Designing a minibinder against the Spo0A C-terminal domain

The target is a protein from Cuneatibacter sp. NSJ-177 that contains the C-terminal domain of the sporulation initiation factor Spo0A.

Target sequence: MYTKLVKSVILRIAGRPTAIGYRQLTKAVTLVYQSGGTDRNLTTVIYPQIAEEMGSTPQTVARNIARAVEDCWEHGDRKNLEGIARRRLNEKPSPGELIYYIYQYCADMLDGRIKQ

The starting binder is a helical design of 94 residues: MSFTDRILSRIENAIDRLAAAFNNDDFTDAQIDDQIDKFLDLEFDFEDVEDQLGGGGGRRRRRRLRRLRRRFYRLIRRLRRRRRRRRRRRRRRH

Structure prediction before any mutation:
Amino acid sequence: MYTKLVKSVILRIAGRPTAIGYRQLTKAVTLVYQSGGTDRNLTTVIYPQIAEEMGSTPQTVARNIARAVEDCWEHGDRKNLEGIARRRLNEKPSPGELIYYIYQYCADMLDGRIKQ
Amino acid sequence: MSFTDRILSRIENAIDRLAAAFNNDDFTDAQIDDQIDKFLDLEFDFEDVEDQLGGGGGRRRRRRLRRLRRRFYRLIRRLRRRRRRRRRRRRRRH
Repeated sequence: MYTKLVKSVILRIAGRPTAIGYRQLTKAVTLVYQSGGTDRNLTTVIYPQIAEEMGSTPQTVARNIARAVEDCWEHGDRKNLEGIARRRLNEKPSPGELIYYIYQYCADMLDGRIKQ
Repeated sequence: MSFTDRILSRIENAIDRLAAAFNNDDFTDAQIDDQIDKFLDLEFDFEDVEDQLGGGGGRRRRRRLRRLRRRFYRLIRRLRRRRRRRRRRRRRRH
């Protein structure tokens, strides 16, 4: 349920939704949710776990997700991105910021605090 | 100097080298693409610093990281725009 919601939200902000980085972004948000969403451990836990699952390296995962974030910013729907972040965005968010925005938005939707 | 400050300084030096390369206009389109890809590998270092900074106590370093990231992506965008302009010039010559 959570992962399907994350995919649908990412599709609303993606510019080029077929990029590998969007799959890795989905996994990252899902892993943050499964960990309770309290602390960031992107380089020590999240990225290494994605890299292991997909036969890659943490550095490559970081690059792929950063490219997806850049794609959202440059080619995606900026209004939808700001809607997911629930704030105005004067500059491109970091990968960690976007992961957390999506995580929080989807969690609040499941809890009924945000309407579709 | 702390470990985090050393990483931030390494990032800043890499950005300075990218800026210097941009100013010289010596790169071919392929070399520009190589530079962009090479510097996008810094994303792990950006995230590593953010993870280490965590919450409070890191506000000044977090602001510095934000400025470096902003400068980094501004340079990347300028390099990509310069490549697009060169492609348009080559097309118009043919």

The site on the target comprises a loop from Arg40 to Thr44, the nearby Tyr47, a helical surface from Pro58 to His75, and a stretch from Asn90 to Gly96. All structures and changes in binding described here are predicted by a model, not measured at the bench.

Each design adds substitutions to the parent sequence, meaning the best binder so far. The model cannot place the starting binder on the target with confidence.

1. Phe44Tyr + Arg80Gln is predicted to diminish binding. The substitutions sit in the binder's second and third helices, respectively. Neither this design nor the starting one docks reliably, so no contacts explain the result, and the parent sequence stays.

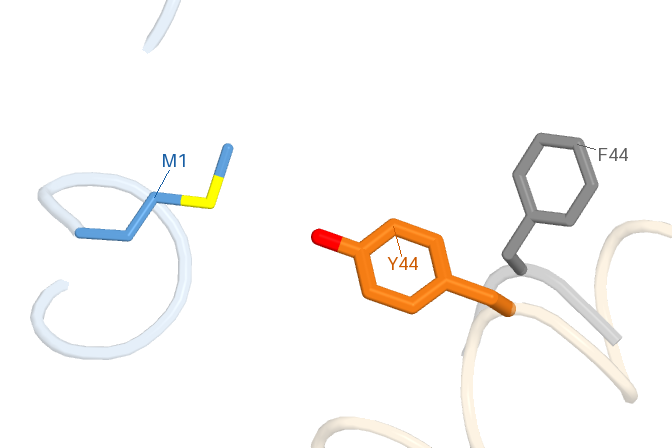
Phe44Tyr near target Met1, with the old binder laid onto the new pose, the old side chain gray, the new one orange and the target residue blue. Throughout, dashed lines are the polar contacts of just the one model drawn; some don't hold up in repeat predictions, and the text doesn't count them.

2. Glu50Pro + Tyr73Asn also makes the binder less likely to bind, by the model, and is dropped. Its placement remains uncertain. Proline may disturb the second helix, but its effect cannot be separated from the change in the third.

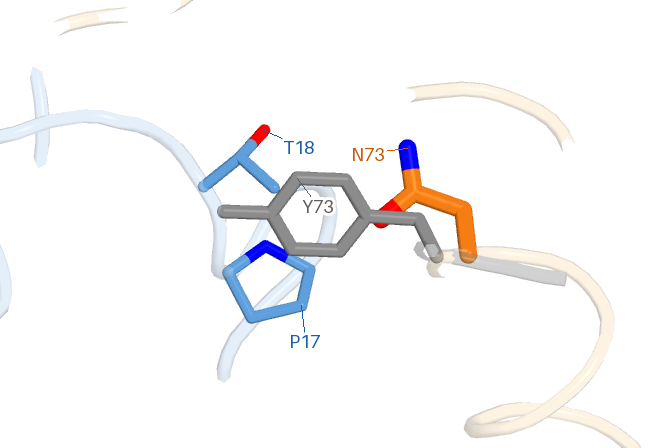
Tyr73Asn near target Pro17 and Thr18, with the old binder overlaid on the new pose.

3. Asp48Gln + Tyr73Arg is predicted to boost binding greatly, and the binder now takes a definite position. Gln48 rests against target Thr43, while Arg73 lies against target Glu91 and forms salt bridges with it and target Glu97. Removing an acid and adding a base may suit this partly acidic surface, though either substitution could be responsible. Both enter the parent sequence.

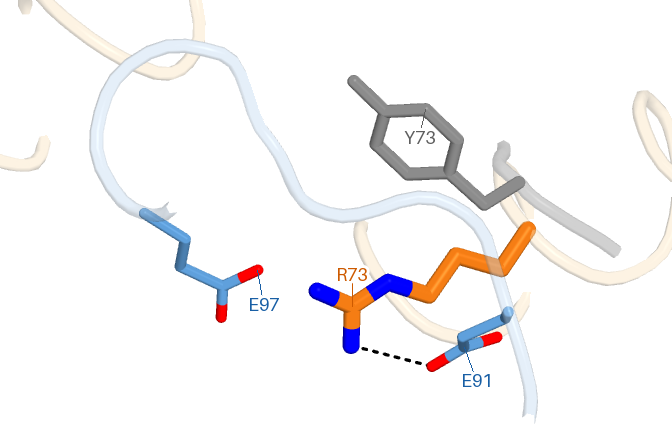
Tyr73Arg with target Glu91 and Glu97, the old binder overlaid on the new pose.

4. With Gln48Tyr + Arg73Lys, the design is far less likely to bind, by the model, and is set aside. The defined arrangement, with Gln48 on target Thr43 and Arg73 on target Glu91, is lost. Tyrosine may be too bulky beside the target loop, but lysine could also contribute.

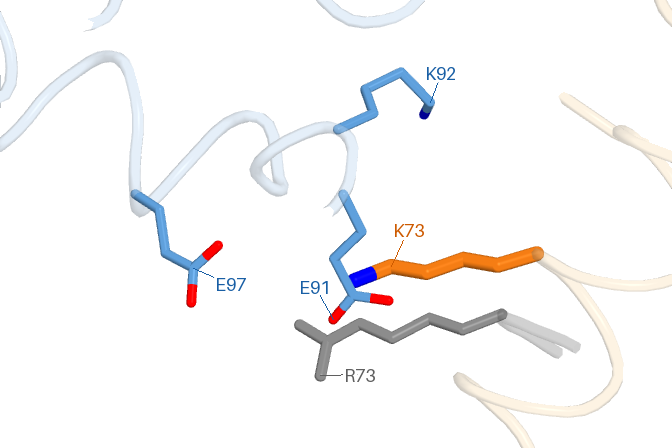
Arg73Lys with target Glu91, Lys92 and Glu97.

5. Asp51Tyr + Arg69Met sharply diminishes predicted binding and is not kept. In the parent sequence, Asp51 touches target Asn41 and hydrogen-bonds to the backbone of target Leu42 and Thr43 and to that threonine's side chain. Arg69, in the third helix, only grazes target Ser94. The new design has no reliable placement, plausibly because tyrosine cannot grip the loop as a carboxylate does.

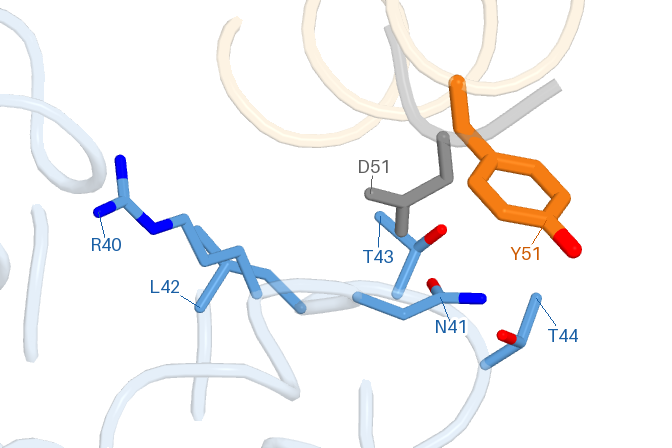
Asp51Tyr beside the target loop from Arg40 to Thr44.

6. Arg73Lys + Arg84Leu is much less likely to bind, by the model. Lys73 keeps the salt bridge to target Glu91 but not to target Glu97. Further along the third helix, Leu84 gives up arginine's bridge to target Glu74 and finds no steady partner. Lost charge pairing may explain the decline, and the parent sequence stands.

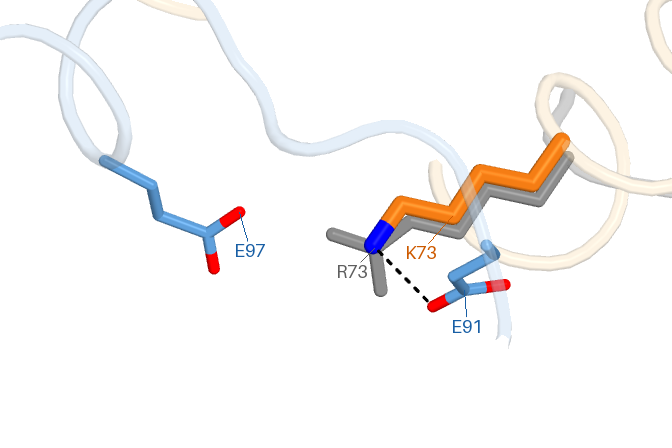
Arg73Lys with target Glu91 and Glu97.

7. For Leu40Phe + Glu43Asp, both in the second helix, the model predicts greatly diminished binding. Phe40 keeps leucine's contacts with target Ala66, Arg67 and Glu70 and adds target Arg63. The shorter Asp43 still meets target Ala66 but loses target Pro95 and the salt bridge to target Lys92. The binder shifts, and its Glu47 loses contacts with target Leu42 and Tyr47. Side-chain size seems to matter here, and neither substitution is kept.

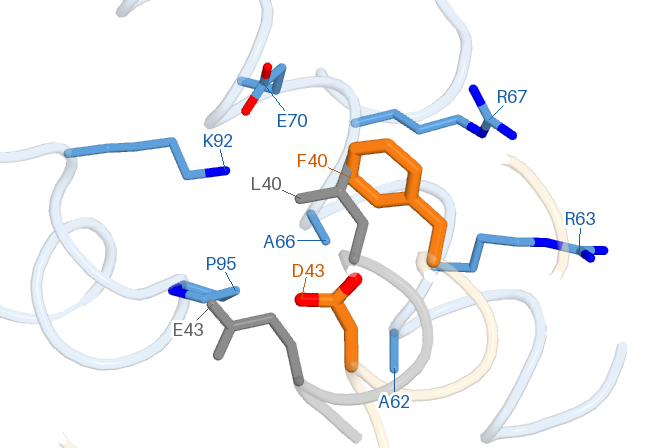
Leu40Phe + Glu43Asp among target Arg63, Ala66, Arg67, Glu70, Lys92 and Pro95.

8. Asp51Gly + Arg73Glu is predicted to diminish binding severely and is discarded. Glycine has no side chain to hydrogen-bond with the target loop, and Glu73 leaves the target's glutamates to pair with its Lys92. The binder moves, and its Glu43 loses its own bridge to that lysine, so the new salt bridge comes at a cost.

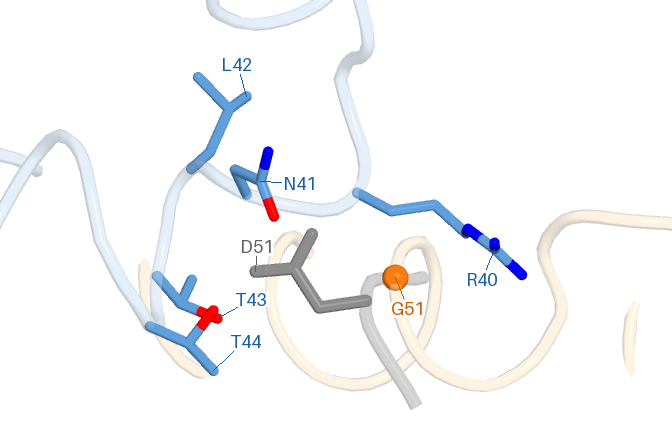
Asp51Gly beside target Arg40 through Thr44.

9. Glu50Asn + Asp51Glu is more likely to bind, by the model, and becomes the parent sequence. Position 50 has no steady target contact before or after. Glu51 preserves aspartate's hydrogen bonds and now lies along target Arg40, Leu42 and Thr43 as well as Asn41. Binder Glu47 meanwhile trades target Tyr47 for Thr43. The longer acid may fit the loop more closely, although Asn50 could share the credit.

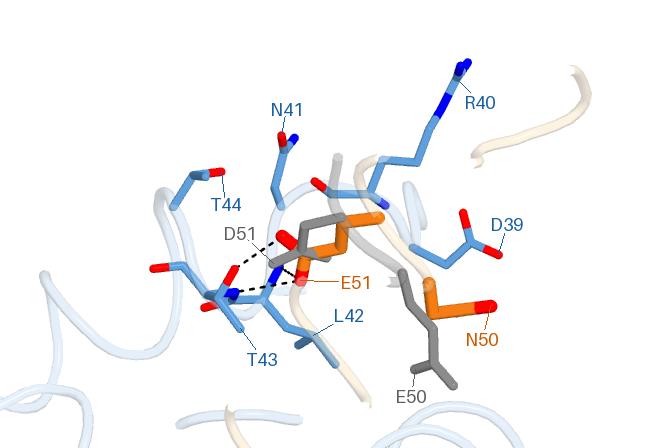
Glu50Asn + Asp51Glu beside target Asp39 through Thr44.

10. Glu43Phe + Phe44Ile brings a large drop in predicted binding and is rejected. In the parent sequence, Glu43 pairs with target Lys92, and Phe44 nestles among target Thr43, Tyr47, Pro58, Gln59 and Ala62. The new design docks differently, with both new residues against target Thr18, suggesting that the acid, the ring or both help hold the binder at its site.

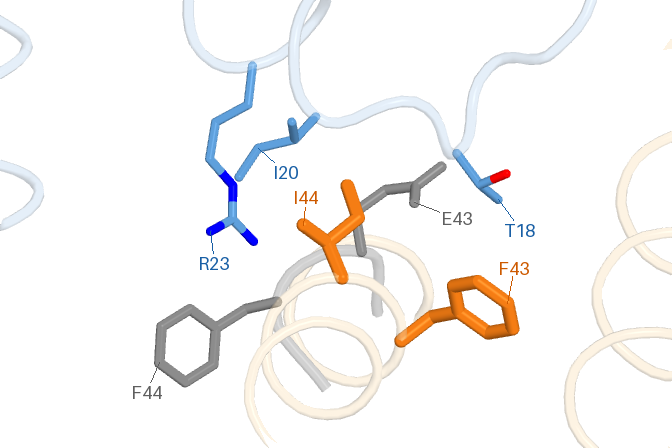
Glu43Phe + Phe44Ile near target Thr18, Ile20 and Arg23, with the old binder overlaid on the new pose.

11. Ile36Val + Glu51Tyr leaves the design far less likely to bind, by the model, with no dependable docking. Ile36, in the second helix, only brushes target Glu70, so losing Glu51's hydrogen bonds to the target loop is the likelier cause. The parent sequence is unchanged.

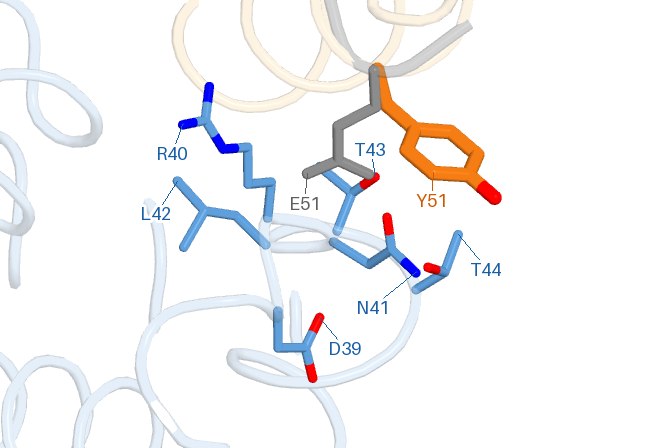
Glu51Tyr beside target Asp39 through Thr44.

12. Leu40Phe + Phe44Val + Gln48Tyr + Arg69Asn is predicted to diminish binding greatly and is dropped. The model can no longer settle the binder on the target. Valine may underfill the space beside target Ala62, while the new rings may crowd target Ala66 and Thr43, but no single substitution can be blamed.

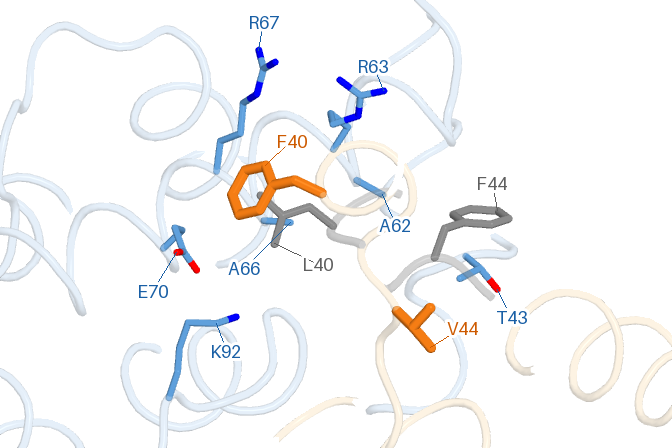
Leu40Phe + Phe44Val laid onto the earlier pose, near target Thr43, Ala62, Ala66, Arg67 and Glu70.

13. Glu51Asp + Arg69Lys is much less likely to bind, by the model, so the parent sequence stays. Asp51 retains the hydrogen bonds but fits closely against only target Asn41. Lys69 loses the light touch on target Ser94, and binder Glu47 exchanges target Thr43 for a hydrogen bond to the backbone of target Gly96. These modest changes do not fully explain so large a fall, since an earlier parent sequence also has Asp51.

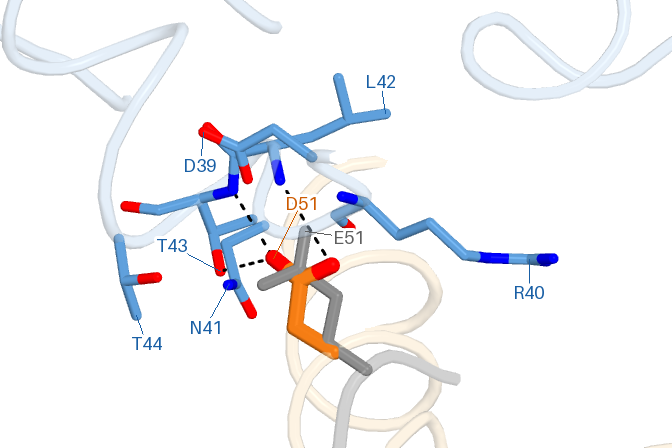
Glu51Asp beside target Asp39 through Thr44.

14. With Phe44Leu + Glu47Ala, predicted binding diminishes steeply and the placement becomes uncertain. Leucine lacks the flat ring that lies against target Tyr47 and Pro58, and alanine is probably too short to replace Glu47 against target Leu42 and Thr43. Neither is carried forward.

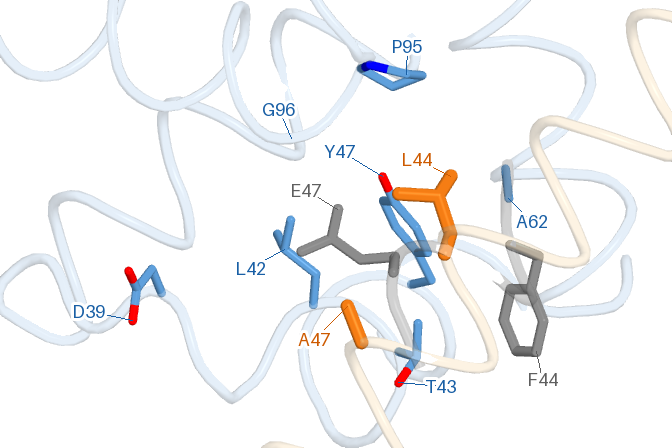
Phe44Leu + Glu47Ala laid onto the earlier pose, near target Leu42, Thr43, Tyr47 and Ala62.

15. Glu47Gln + Glu51Arg makes binding far less likely, by the model, and is discarded. Both acids facing target Leu42 and Thr43 are gone, and no clear docking remains. Arginine's side chain cannot accept hydrogen bonds from the loop backbone and may also be repelled by target Arg40.

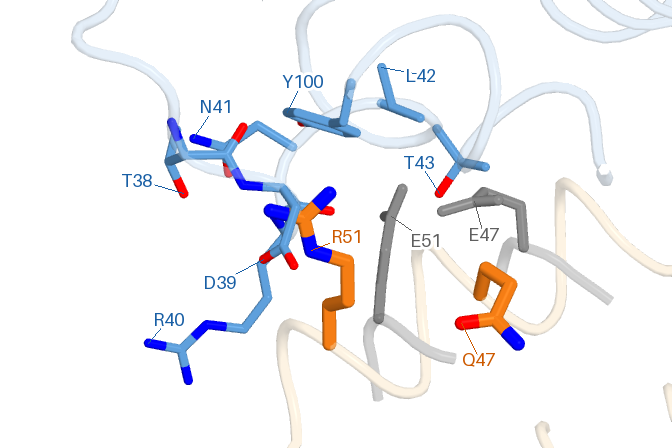
Glu47Gln + Glu51Arg laid onto the earlier pose, near target Thr38 through Thr43 and Tyr100.

16. Leu40Pro + Glu47Asp is predicted to diminish binding heavily, leaving no trustworthy placement. Proline removes the leucine lying on target Ala66, Arg67 and Glu70 and probably distorts the second helix, while aspartate may fall short of the target loop. The parent sequence is retained.

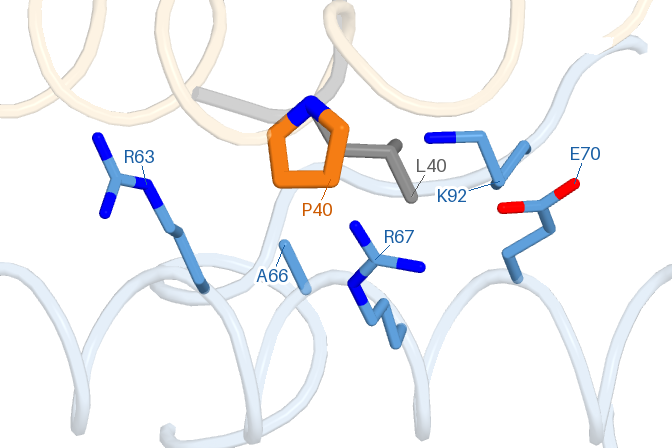
Leu40Pro with target Arg63, Ala66, Arg67, Glu70 and Lys92.

17. Phe44Tyr + Gly58Ser + Arg73His + Arg80Gln boosts predicted binding, and all four join the parent sequence. Tyr44 keeps phenylalanine's neighbors, Ser58 sits in a binder loop without steady target contact, and His73 rests on target Glu91 without a salt bridge. Gln80 replaces arginine's bridges to target Glu70 and Glu74 with a hydrogen bond to the former, while still touching the latter. It also removes a positive charge near target Lys92, which may relieve repulsion, though no substitution is isolated. Tyr44 and Gln80 fare worse in design 1, so their effect appears to depend on the rest of the sequence.

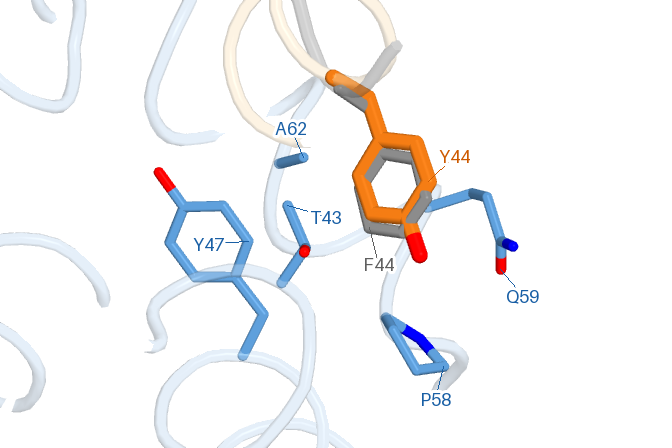
Phe44Tyr among target Thr43, Tyr47, Pro58, Gln59 and Ala62.

18. Glu47His + Glu51Ile is far less likely to bind, by the model, and is not kept. The binder loses its defined position against target Leu42 and Thr43. Isoleucine's side chain cannot make Glu51's hydrogen bonds, which again suggests that this loop wants an acid.

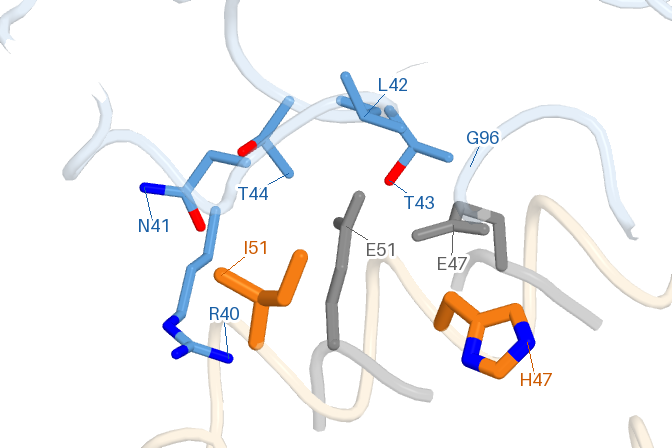
Glu47His + Glu51Ile laid onto the earlier pose, near target Arg40 through Thr44 and Gly96.

19. Phe22Ile + His73Arg leaves predicted binding about the same, and the parent sequence stays. Position 22, in the first helix, has no lasting target contact either way. Arg73 restores the salt bridge to target Glu91 without evident gain, so that bridge seems dispensable here, unless Ile22 masks a benefit.

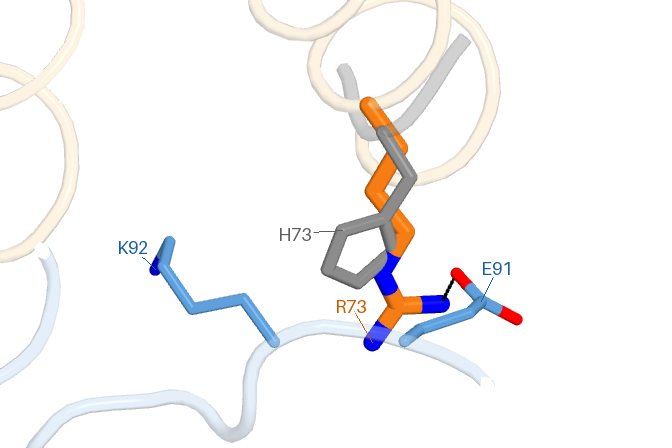
His73Arg with target Glu91 and Lys92.

The best overall is design 17, which by the model is far more likely to bind than the starting binder and has a confidently predicted interface. It carries Phe44Tyr + Asp48Gln + Glu50Asn + Asp51Glu + Gly58Ser + Tyr73His + Arg80Gln.

Final sequence: MSFTDRILSRIENAIDRLAAAFNNDDFTDAQIDDQIDKFLDLEYDFEQVNEQLGGGGSRRRRRRLRRLRRRFHRLIRRLQRRRRRRRRRRRRRH

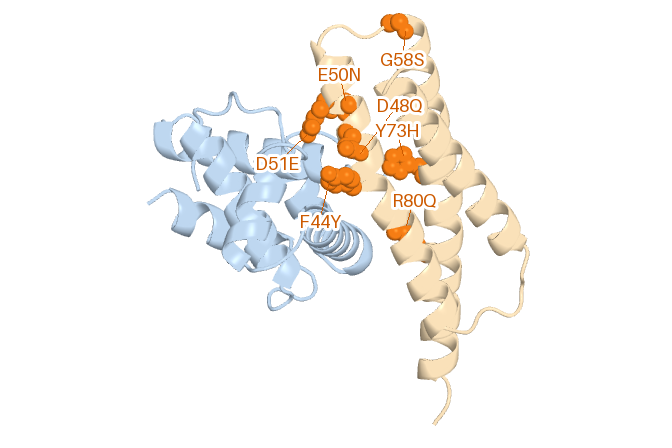
The whole final complex, with the target pale blue, the binder pale orange and side chains that differ from the start as orange spheres.

The predictions favor a binder whose second helix carries the center of the interface. The most consistent preference is an acid at position 51, probably best as glutamate, to hydrogen-bond with the target loop at Leu42 and Thr43, supported by binder Glu47 and Gln48. Position 44 suits phenylalanine or tyrosine, and position 40 suits leucine against the target helix. Around them, binder Asp37, Asp41 and Glu43 pair with target Arg67, Arg63 and Lys92, respectively, although the two aspartates are never varied.

On the third helix, the predictions favor polar and basic side chains facing the target's acids. Histidine or arginine at 73 meets target Glu91, binder Gln80, Arg83 and Arg84 cover target Glu70 and Glu74, and binder Arg87 hydrogen-bonds to target His75.

Because the substitutions come in groups, rules for single positions remain inferences. With that caution, the predictions favor keeping the glutamates at 43, 47 and 51, and avoiding aliphatic residues at 44, phenylalanine or proline at 40, tyrosine at 48, an acid at 73 and loss of the positive charge at 84.